Student: What surface does this minibinder cover on its target, an LTXXQ motif family protein from Piscirickettsiaceae?

The target sequence: MNHQPLNSSSFFQSIPGLVIAGMLAFSAVQAQTPTQGVAQANGLCKNSYSLISYELRPRSMPRFIMALEGDLALSPEQRKQLKQVTDYVPKNVLPMRDEIKAFETKIVEDFVQNGQTPEQLASRLDELQAMKRRLAEEDIRVFNQIKDLLTPAQYQEAVKRAW

The starting binder: SKLEKIEEAAKEELGDDEDGYGSDFAIALYNNLERTGNPDVALKAYNKFVDEDSYETDEQKKKARKAGKKLLDVYLKA

Computed backbone of the complex, before any changes:
Amino acid sequence: MNHQPLNSSSFFQSIPGLVIAGMLAFSAVQAQTPTQGVAQANGLCKNSYSLISYELRPRSMPRFIMALEGDLALSPEQRKQLKQVTDYVPKNVLPMRDEIKAFETKIVEDFVQNGQTPEQLASRLDELQAMKRRLAEEDIRVFNQIKDLLTPAQYQEAVKRAW
Amino acid sequence: SKLEKIEEAAKEELGDDEDGYGSDFAIALYNNLERTGNPDVALKAYNKFVDEDSYETDEQKKKARKAGKKLLDVYLKA
Repeated sequence: MNHQPLNSSSFFQSIPGLVIAGMLAFSAVQAQTPTQGVAQANGLCKNSYSLISYELRPRSMPRFIMALEGDLALSPEQRKQLKQVTDYVPKNVLPMRDEIKAFETKIVEDFVQNGQTPEQLASRLDELQAMKRRLAEEDIRVFNQIKDLLTPAQYQEAVKRAW
Repeated sequence: SKLEKIEEAAKEELGDDEDGYGSDFAIALYNNLERTGNPDVALKAYNKFVDEDSYETDEQKKKARKAGKKLLDVYLKA
């Protein structure tokens, strides 16, 4: 009576080979635009190493507090302690981000290009998890150091401005 | 607001990252201008912030020093 019986199940069964052939042709064409995907992924990749989303917490504190040292009226001793933190982070914490990104990139290559399974990747996934845990611990420890070098009033003002 | 305009200018001149690179420089200049009301004093404080920044390479610091006067112009026009 209607087109409905002819359009649904038998149509899907009749075309599996056509869909495969069409996908192979389109897949070759789509491989020509990786650069545009890389540019969009840069924003997404900024947070790929973070166990705790940057959108759910205040901005990175050490350099931000340095930028506010006049407004917060930091003492000479507070400024000295702050400098120790701002020296520590780029030397000891930021390189961990690069290591995580490289490690994740290799895992992605292994399951995308080499078809590896969760079982085959298990030990590397465990290591990635441990790497992200250590970075999160360092991020929290750095935040604690900033909080501890400030007075309660300075800290409350800084956090209020950090969001 | 003035700070938002200065932050956008700093992002354009210096870039941005998850650590707030351009934004922190905009904040350093803005806060010193608001606190002191003196462009020369504020630029000295800004340049001190740039010089003490261990996050950035020497090349990035050169860019940040050059940006200070541009950010000041944005503040004064806002």

Tutor: It covers a mostly helical patch where the target's nonpolar Phe64, Met66, Ala67, Leu68 and Pro90 lie among charged residues such as Arg59, Arg63, Asp71, Lys83 and Asp87. The structures here are computed, so every effect on binding is a prediction rather than a measurement.

Student: The first step changes the binder by Ser23→Glu, Ala28→Phe and Asn31→Ser. Does it gain affinity?

Tutor: No, predicted affinity is about unchanged. All three sit in helix 2. Glu23 turns a hydrogen bond with target Arg59 into a salt bridge, Phe28 rests on target Ala67 as alanine does, and Ser31 hydrogen-bonds to target Asp71, where asparagine only packs. The starting binder remains the working design, on which the next step builds.

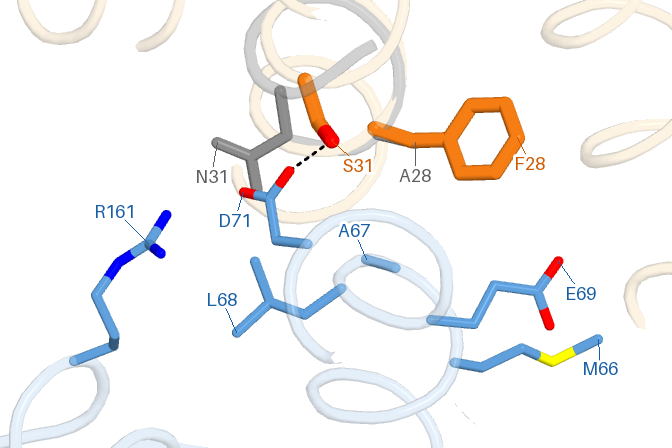
Asn31→Ser and Ala28→Phe near target Ala67 and Asp71, with old side chains gray, new ones orange and target residues blue. Here and below, any dashes link polar atoms that lie close in one sampled model; the text counts only contacts that most of the models share.

Student: In which direction do Ala28→Phe, Asn31→Ser and Lys69→Leu push binding?

Tutor: Upward, in the prediction, and this becomes the working design. The larger Phe28 reaches target Glu69 as well as Ala67, and the Ser31 hydroxyl again bonds to target Asp71. Binder position 69, in helix 4, has no lasting target contact either way. The difference from the first step could come from adding Leu69 or from keeping Ser23.

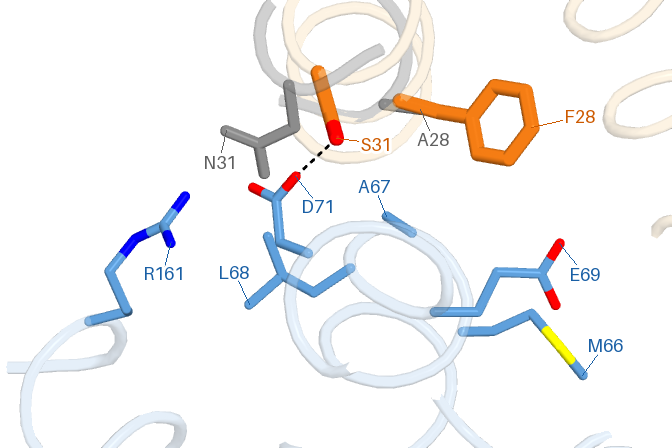
Asn31→Ser and Ala28→Phe beside target Ala67, Glu69 and Asp71.

Student: Are Asp16→Glu, Phe25→Leu and Phe49→Thr bad news for binding?

Tutor: Yes, very bad news by prediction, and the variant cannot be placed reliably on the target. In the working design, Phe49 in helix 3 lies against target Arg63, Met66 and Ala67, whereas Phe25 only grazes Arg63 and Asp16 has no stable partner. Losing the Phe49 ring is a plausible cause, though it is not isolated.

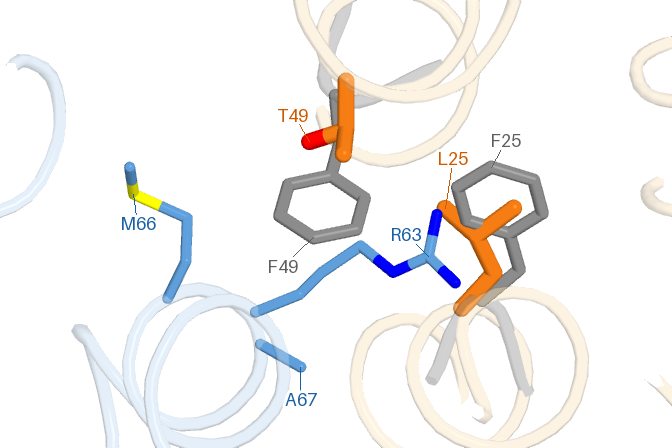
Phe49→Thr and Phe25→Leu laid onto the earlier design's pose, by target Arg63, Met66 and Ala67.

Student: Is the variant with Asp16→Glu, Gly20→Asp and Ser54→Gln a gain or a loss?

Tutor: Seemingly a large loss, as modelled. Among these loop changes, Asp20 gains a salt bridge to target Lys46. Ser54 hydrogen-bonds to target Lys83 and Asp87, and glutamine keeps only the Asp87 bond while reaching Pro90. Binder Glu52 also loses its backbone bond to Lys83, so a new salt bridge may not repay a disturbed loop.

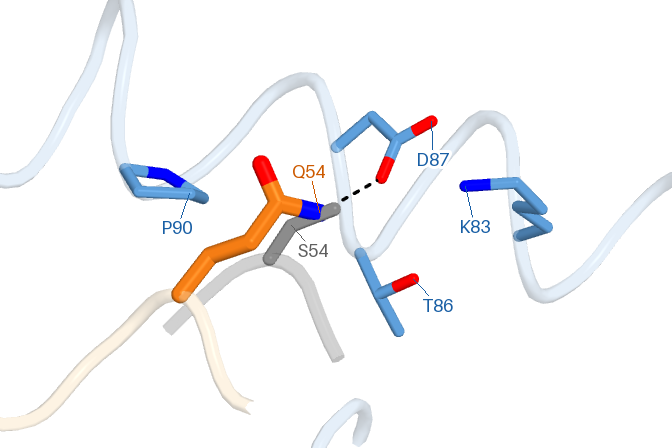
Ser54→Gln with target Lys83, Asp87 and Pro90.

Student: How would you describe the impact of Ser23→Glu and Val74→Ala?

Tutor: Negative, going by the prediction. Glu23 again pairs with target Arg59, but the backbone of binder Asp19 loses its bond to target Arg63. Position 74, in helix 4, stays off the interface, so any cost of alanine there may lie in the binder's own packing.

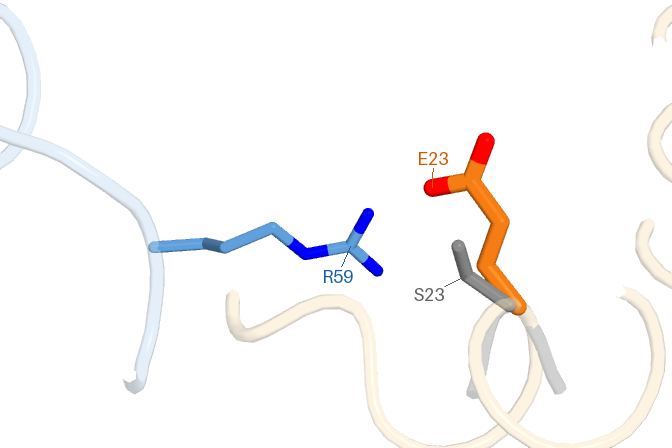
Ser23→Glu next to target Arg59.

Student: Do Glu7→Asn and Tyr55→Phe improve affinity?

Tutor: No, they sharply reduce predicted affinity. Position 7, in helix 1, gives up only a faint touch on target Arg59. In its loop, Phe55 keeps tyrosine's packing against target Arg63, Thr86, Val89, Pro90 and Leu94. The missing hydroxyl may matter, but the contacts do not explain this drop.

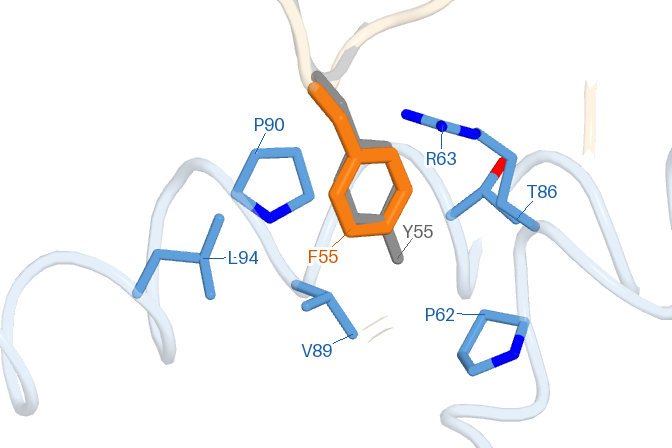
Tyr55→Phe among target Arg63, Thr86, Val89, Pro90 and Leu94.

Student: Which way do Gly20→Ala, Glu52→Ala and Ser54→Glu move binding?

Tutor: Steeply downward, in the model. Glu54 replaces serine's hydrogen bonds with a negative charge near target Asp87, which probably repels it. Ala52, in helix 3, loses the backbone bond to target Lys83, and Ala20 merely brushes target Arg59.

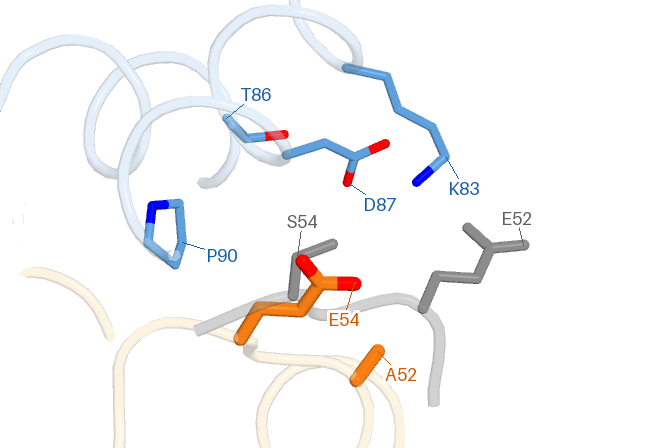
Ser54→Glu and Glu52→Ala near target Lys83 and Asp87.

Student: Do Ile27→Ala and Ser31→Arg spell trouble for binding?

Tutor: Yes, serious trouble is predicted, with no dependable bound arrangement. Ile27 in helix 2 normally covers target Phe64, Ala67 and Leu68, a nonpolar patch that alanine is probably too short to fill. Arginine could in principle pair with target Asp71, but may be too bulky for serine's place.

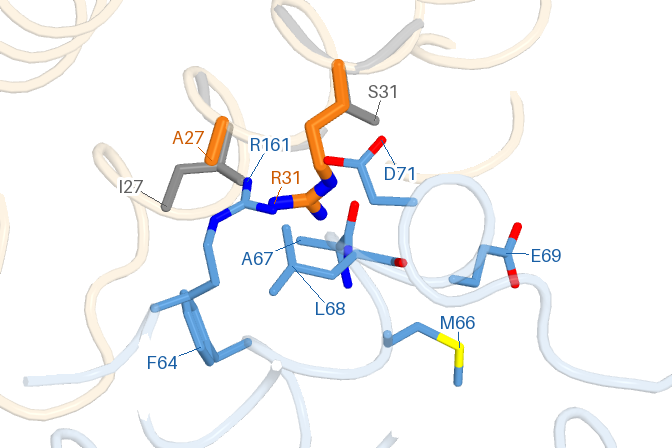
Ser31→Arg and Ile27→Ala laid onto the earlier design's pose, by target Phe64, Leu68 and Asp71.

Student: Do Ser54→Ala and Tyr55→Lys amount to a gain or a loss?

Tutor: A heavy predicted loss, and the binder's placement is uncertain. Alanine lacks the hydroxyl that bonds to target Lys83 and Asp87. Lysine brings a flexible, charged chain where a ring lies on target Val89, Pro90 and Leu94, presumably a poor match.

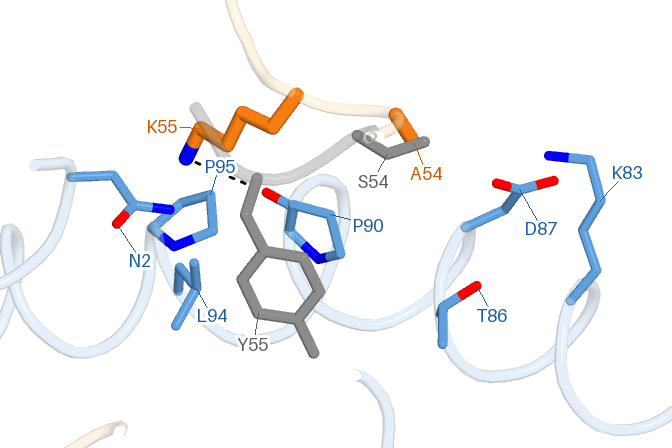
Tyr55→Lys and Ser54→Ala with target Lys83, Asp87, Pro90 and Leu94.

Student: What is the impact of Glu18→Met and Ser54→Lys?

Tutor: Strongly negative, as computed. In the loop, Met18 packs against target Tyr49 and Tyr54 and gains a backbone bond to the latter, but loses glutamate's hydrogen bond to Tyr49. Binder Lys54 forms a salt bridge with target Asp87 yet sits near the positive Lys83. With both signs side by side on the target, either charge at binder position 54 seems to meet some repulsion.

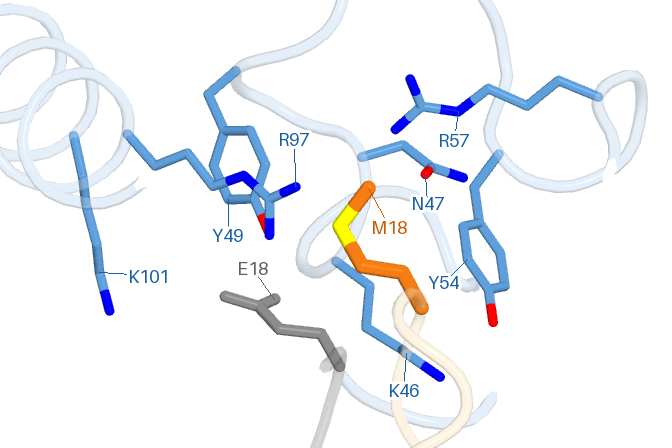
Glu18→Met beside target Lys46, Tyr49 and Tyr54.

Student: Are Tyr21→Thr and Ser23→Glu gain-of-affinity changes?

Tutor: Yes, together they improve predicted affinity, and both enter the working design. In helix 2, Tyr21 hardly meets target Arg63, whereas the compact Thr21 packs against it and hydrogen-bonds to it. Glu23 loses serine's bond to target Arg59 and only skims that residue. The contacts point toward threonine, though it is never tried alone.

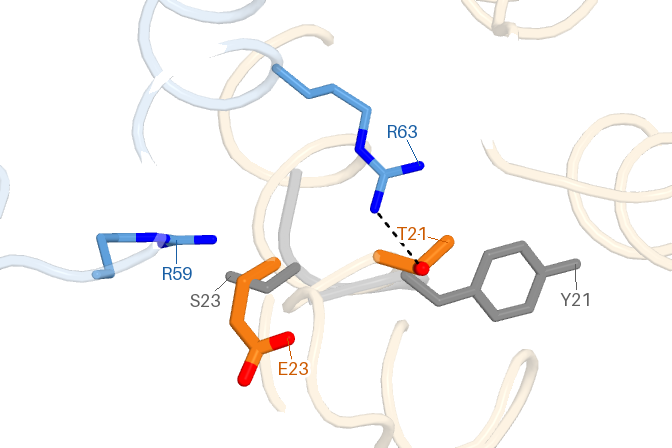
Tyr21→Thr and Ser23→Glu with target Arg59 and Arg63.

Student: Where do Asp19→Asn, Arg35→Gly and Phe49→Leu send binding?

Tutor: Far downward, by prediction. Loop residue Asn19 reduces a salt bridge with target Arg97 to a neutral hydrogen bond. Gly35, in helix 2, gives up arginine's packing on target Gly70 and its salt bridge with Asp71. Leu49 keeps target Met66 but no longer reaches Ala67. Any of these could contribute.

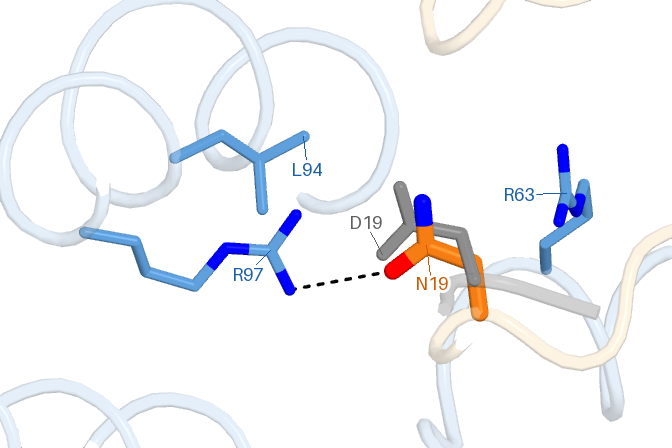
Asp19→Asn near target Arg63, Leu94 and Arg97.

Student: Is Gly20→His with Asp53→Phe bad news?

Tutor: Yes, modelled binding is much worse. Loop residue Phe53 spreads over target Arg63, Met66, Lys83 and Thr86, but sacrifices aspartate's salt bridge to Arg63. His20 leans on target Arg59 in place of glycine's backbone bond. The added packing apparently cannot make up for what is lost.

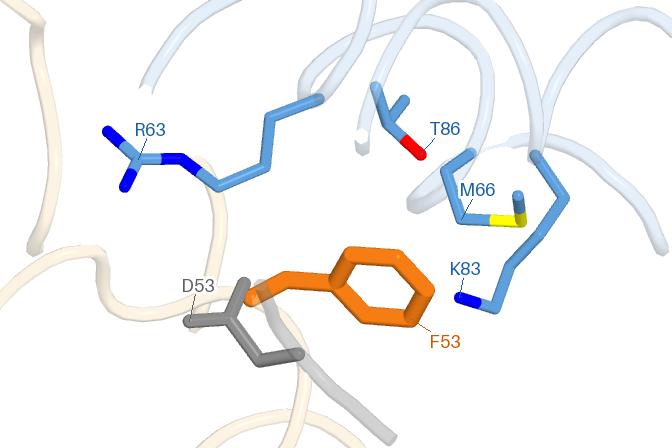
Asp53→Phe among target Arg63, Met66, Lys83 and Thr86.

Student: Is Gly22→Ser with Glu52→Asp a gain or a loss?

Tutor: Seemingly a gain, as computed, and the working design takes both. Position 22 has no lasting target contact before or after, and Asp52 keeps the backbone bond to target Lys83. Binder Asp19 gains a backbone bond to target Arg59, while binder Asp16 and Ser54 lose their links to target Lys46 and Lys83, respectively. These contacts leave the gain unexplained.

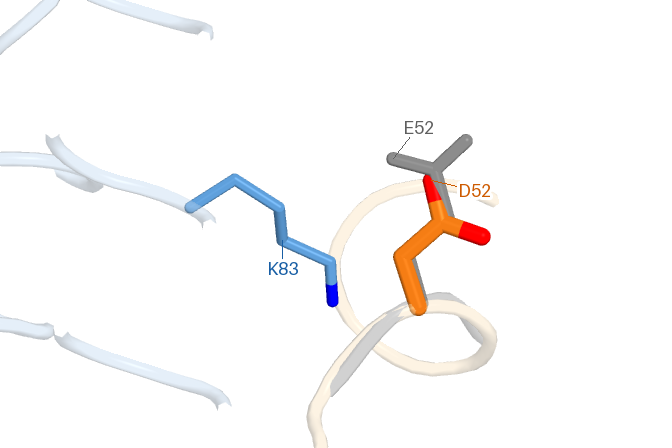
Glu52→Asp beside target Lys83.

Student: How do Phe28→Ala and Asn38→Ser affect binding?

Tutor: Negatively, the prediction suggests. Ala28 still meets target Ala67 but cannot reach Glu69, and binder Ser31 shifts its hydrogen bond from target Asp71 to the Ala67 backbone. Loop position 38 has no regular target partner, which makes the lost ring the likelier cause.

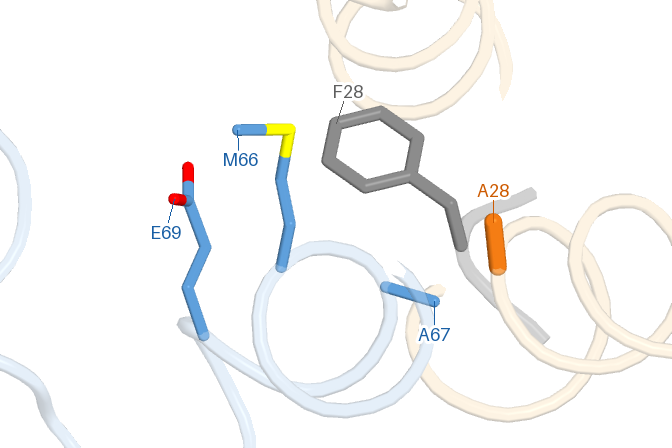
Phe28→Ala with target Met66, Ala67 and Glu69.

Student: Do Ser31→Pro and Tyr55→Phe raise affinity?

Tutor: No, expected affinity falls greatly, and no trustworthy complex emerges. Proline lacks the hydroxyl that bonds to target Asp71 and may distort helix 2. Phe55 also appears in an earlier large loss, so proline cannot take all the blame.

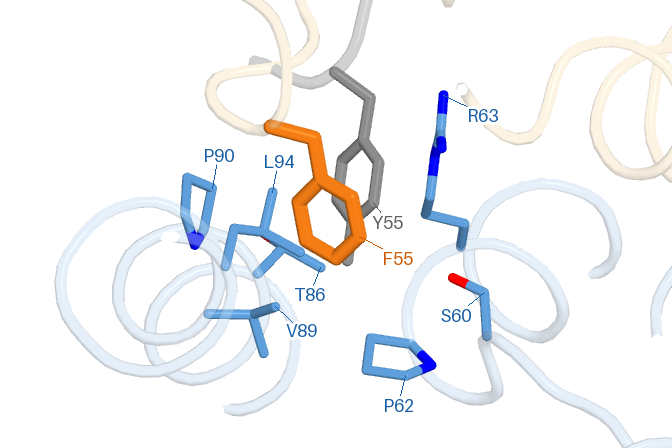
Tyr55→Phe near target Arg63, Val89, Pro90 and Leu94.

Student: In which direction do Ile27→Met and Ser54→Gly take binding?

Tutor: Sharply downward, in the model. Met27 holds target Leu68 but loses Phe64 and Ala67, suggesting that isoleucine's branched shape matters along with its nonpolar character. Gly54 gives up the hydrogen bond and packing with target Asp87, and may loosen the loop.

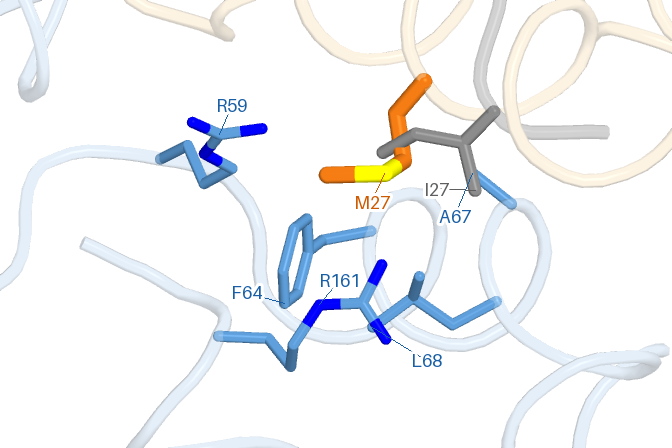
Ile27→Met by target Phe64, Ala67 and Leu68.

Student: Which design comes out best overall?

Tutor: The one carrying Tyr21→Thr, Gly22→Ser, Ser23→Glu, Ala28→Phe, Asn31→Ser, Glu52→Asp and Lys69→Leu, which is predicted to bind far better than the start.

Its sequence: SKLEKIEEAAKEELGDDEDGTSEDFAIFLYSNLERTGNPDVALKAYNKFVDDDSYETDEQKKKARKAGLKLLDVYLKA

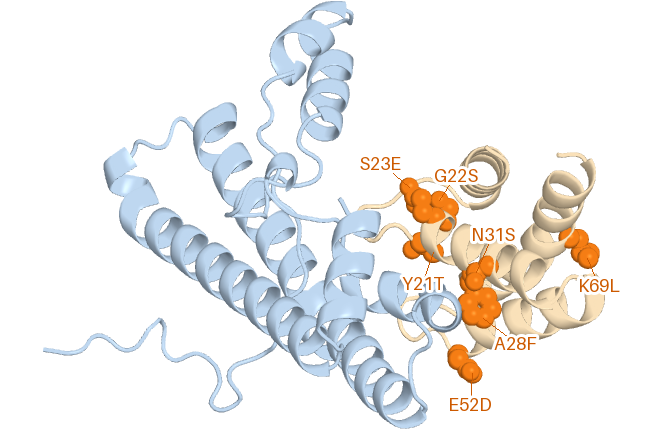
The whole final complex, with the target pale blue, the binder pale orange and side chains that differ from the start as orange spheres.

Student: What does this target want from a binder?

Tutor: The predictions favor acidic and small polar groups around the target's arginines. Binder Asp24, Asp53, Glu56 and Thr21 surround Arg63, Asp24 also pairs with Arg59, and Asp19 pairs with Arg97. They favor well-fitted nonpolar packing too, with the binder's branched Ile27 and aromatic Phe28 and Phe49 around target Ala67, and its Tyr55 on target Val89, Pro90 and Leu94. Small hydroxyl side chains at binder positions 31 and 54 suit target Asp71 and Asp87, with binder Arg35 also engaging Asp71.

Because the changes come in groups, each single preference is an inference. Still, the predictions argue against enlarging binder Gly20, replacing Ile27, Ser54 or Tyr55, shrinking the rings at 28 and 49, putting arginine or proline at 31, or trading established salt bridges for bulk.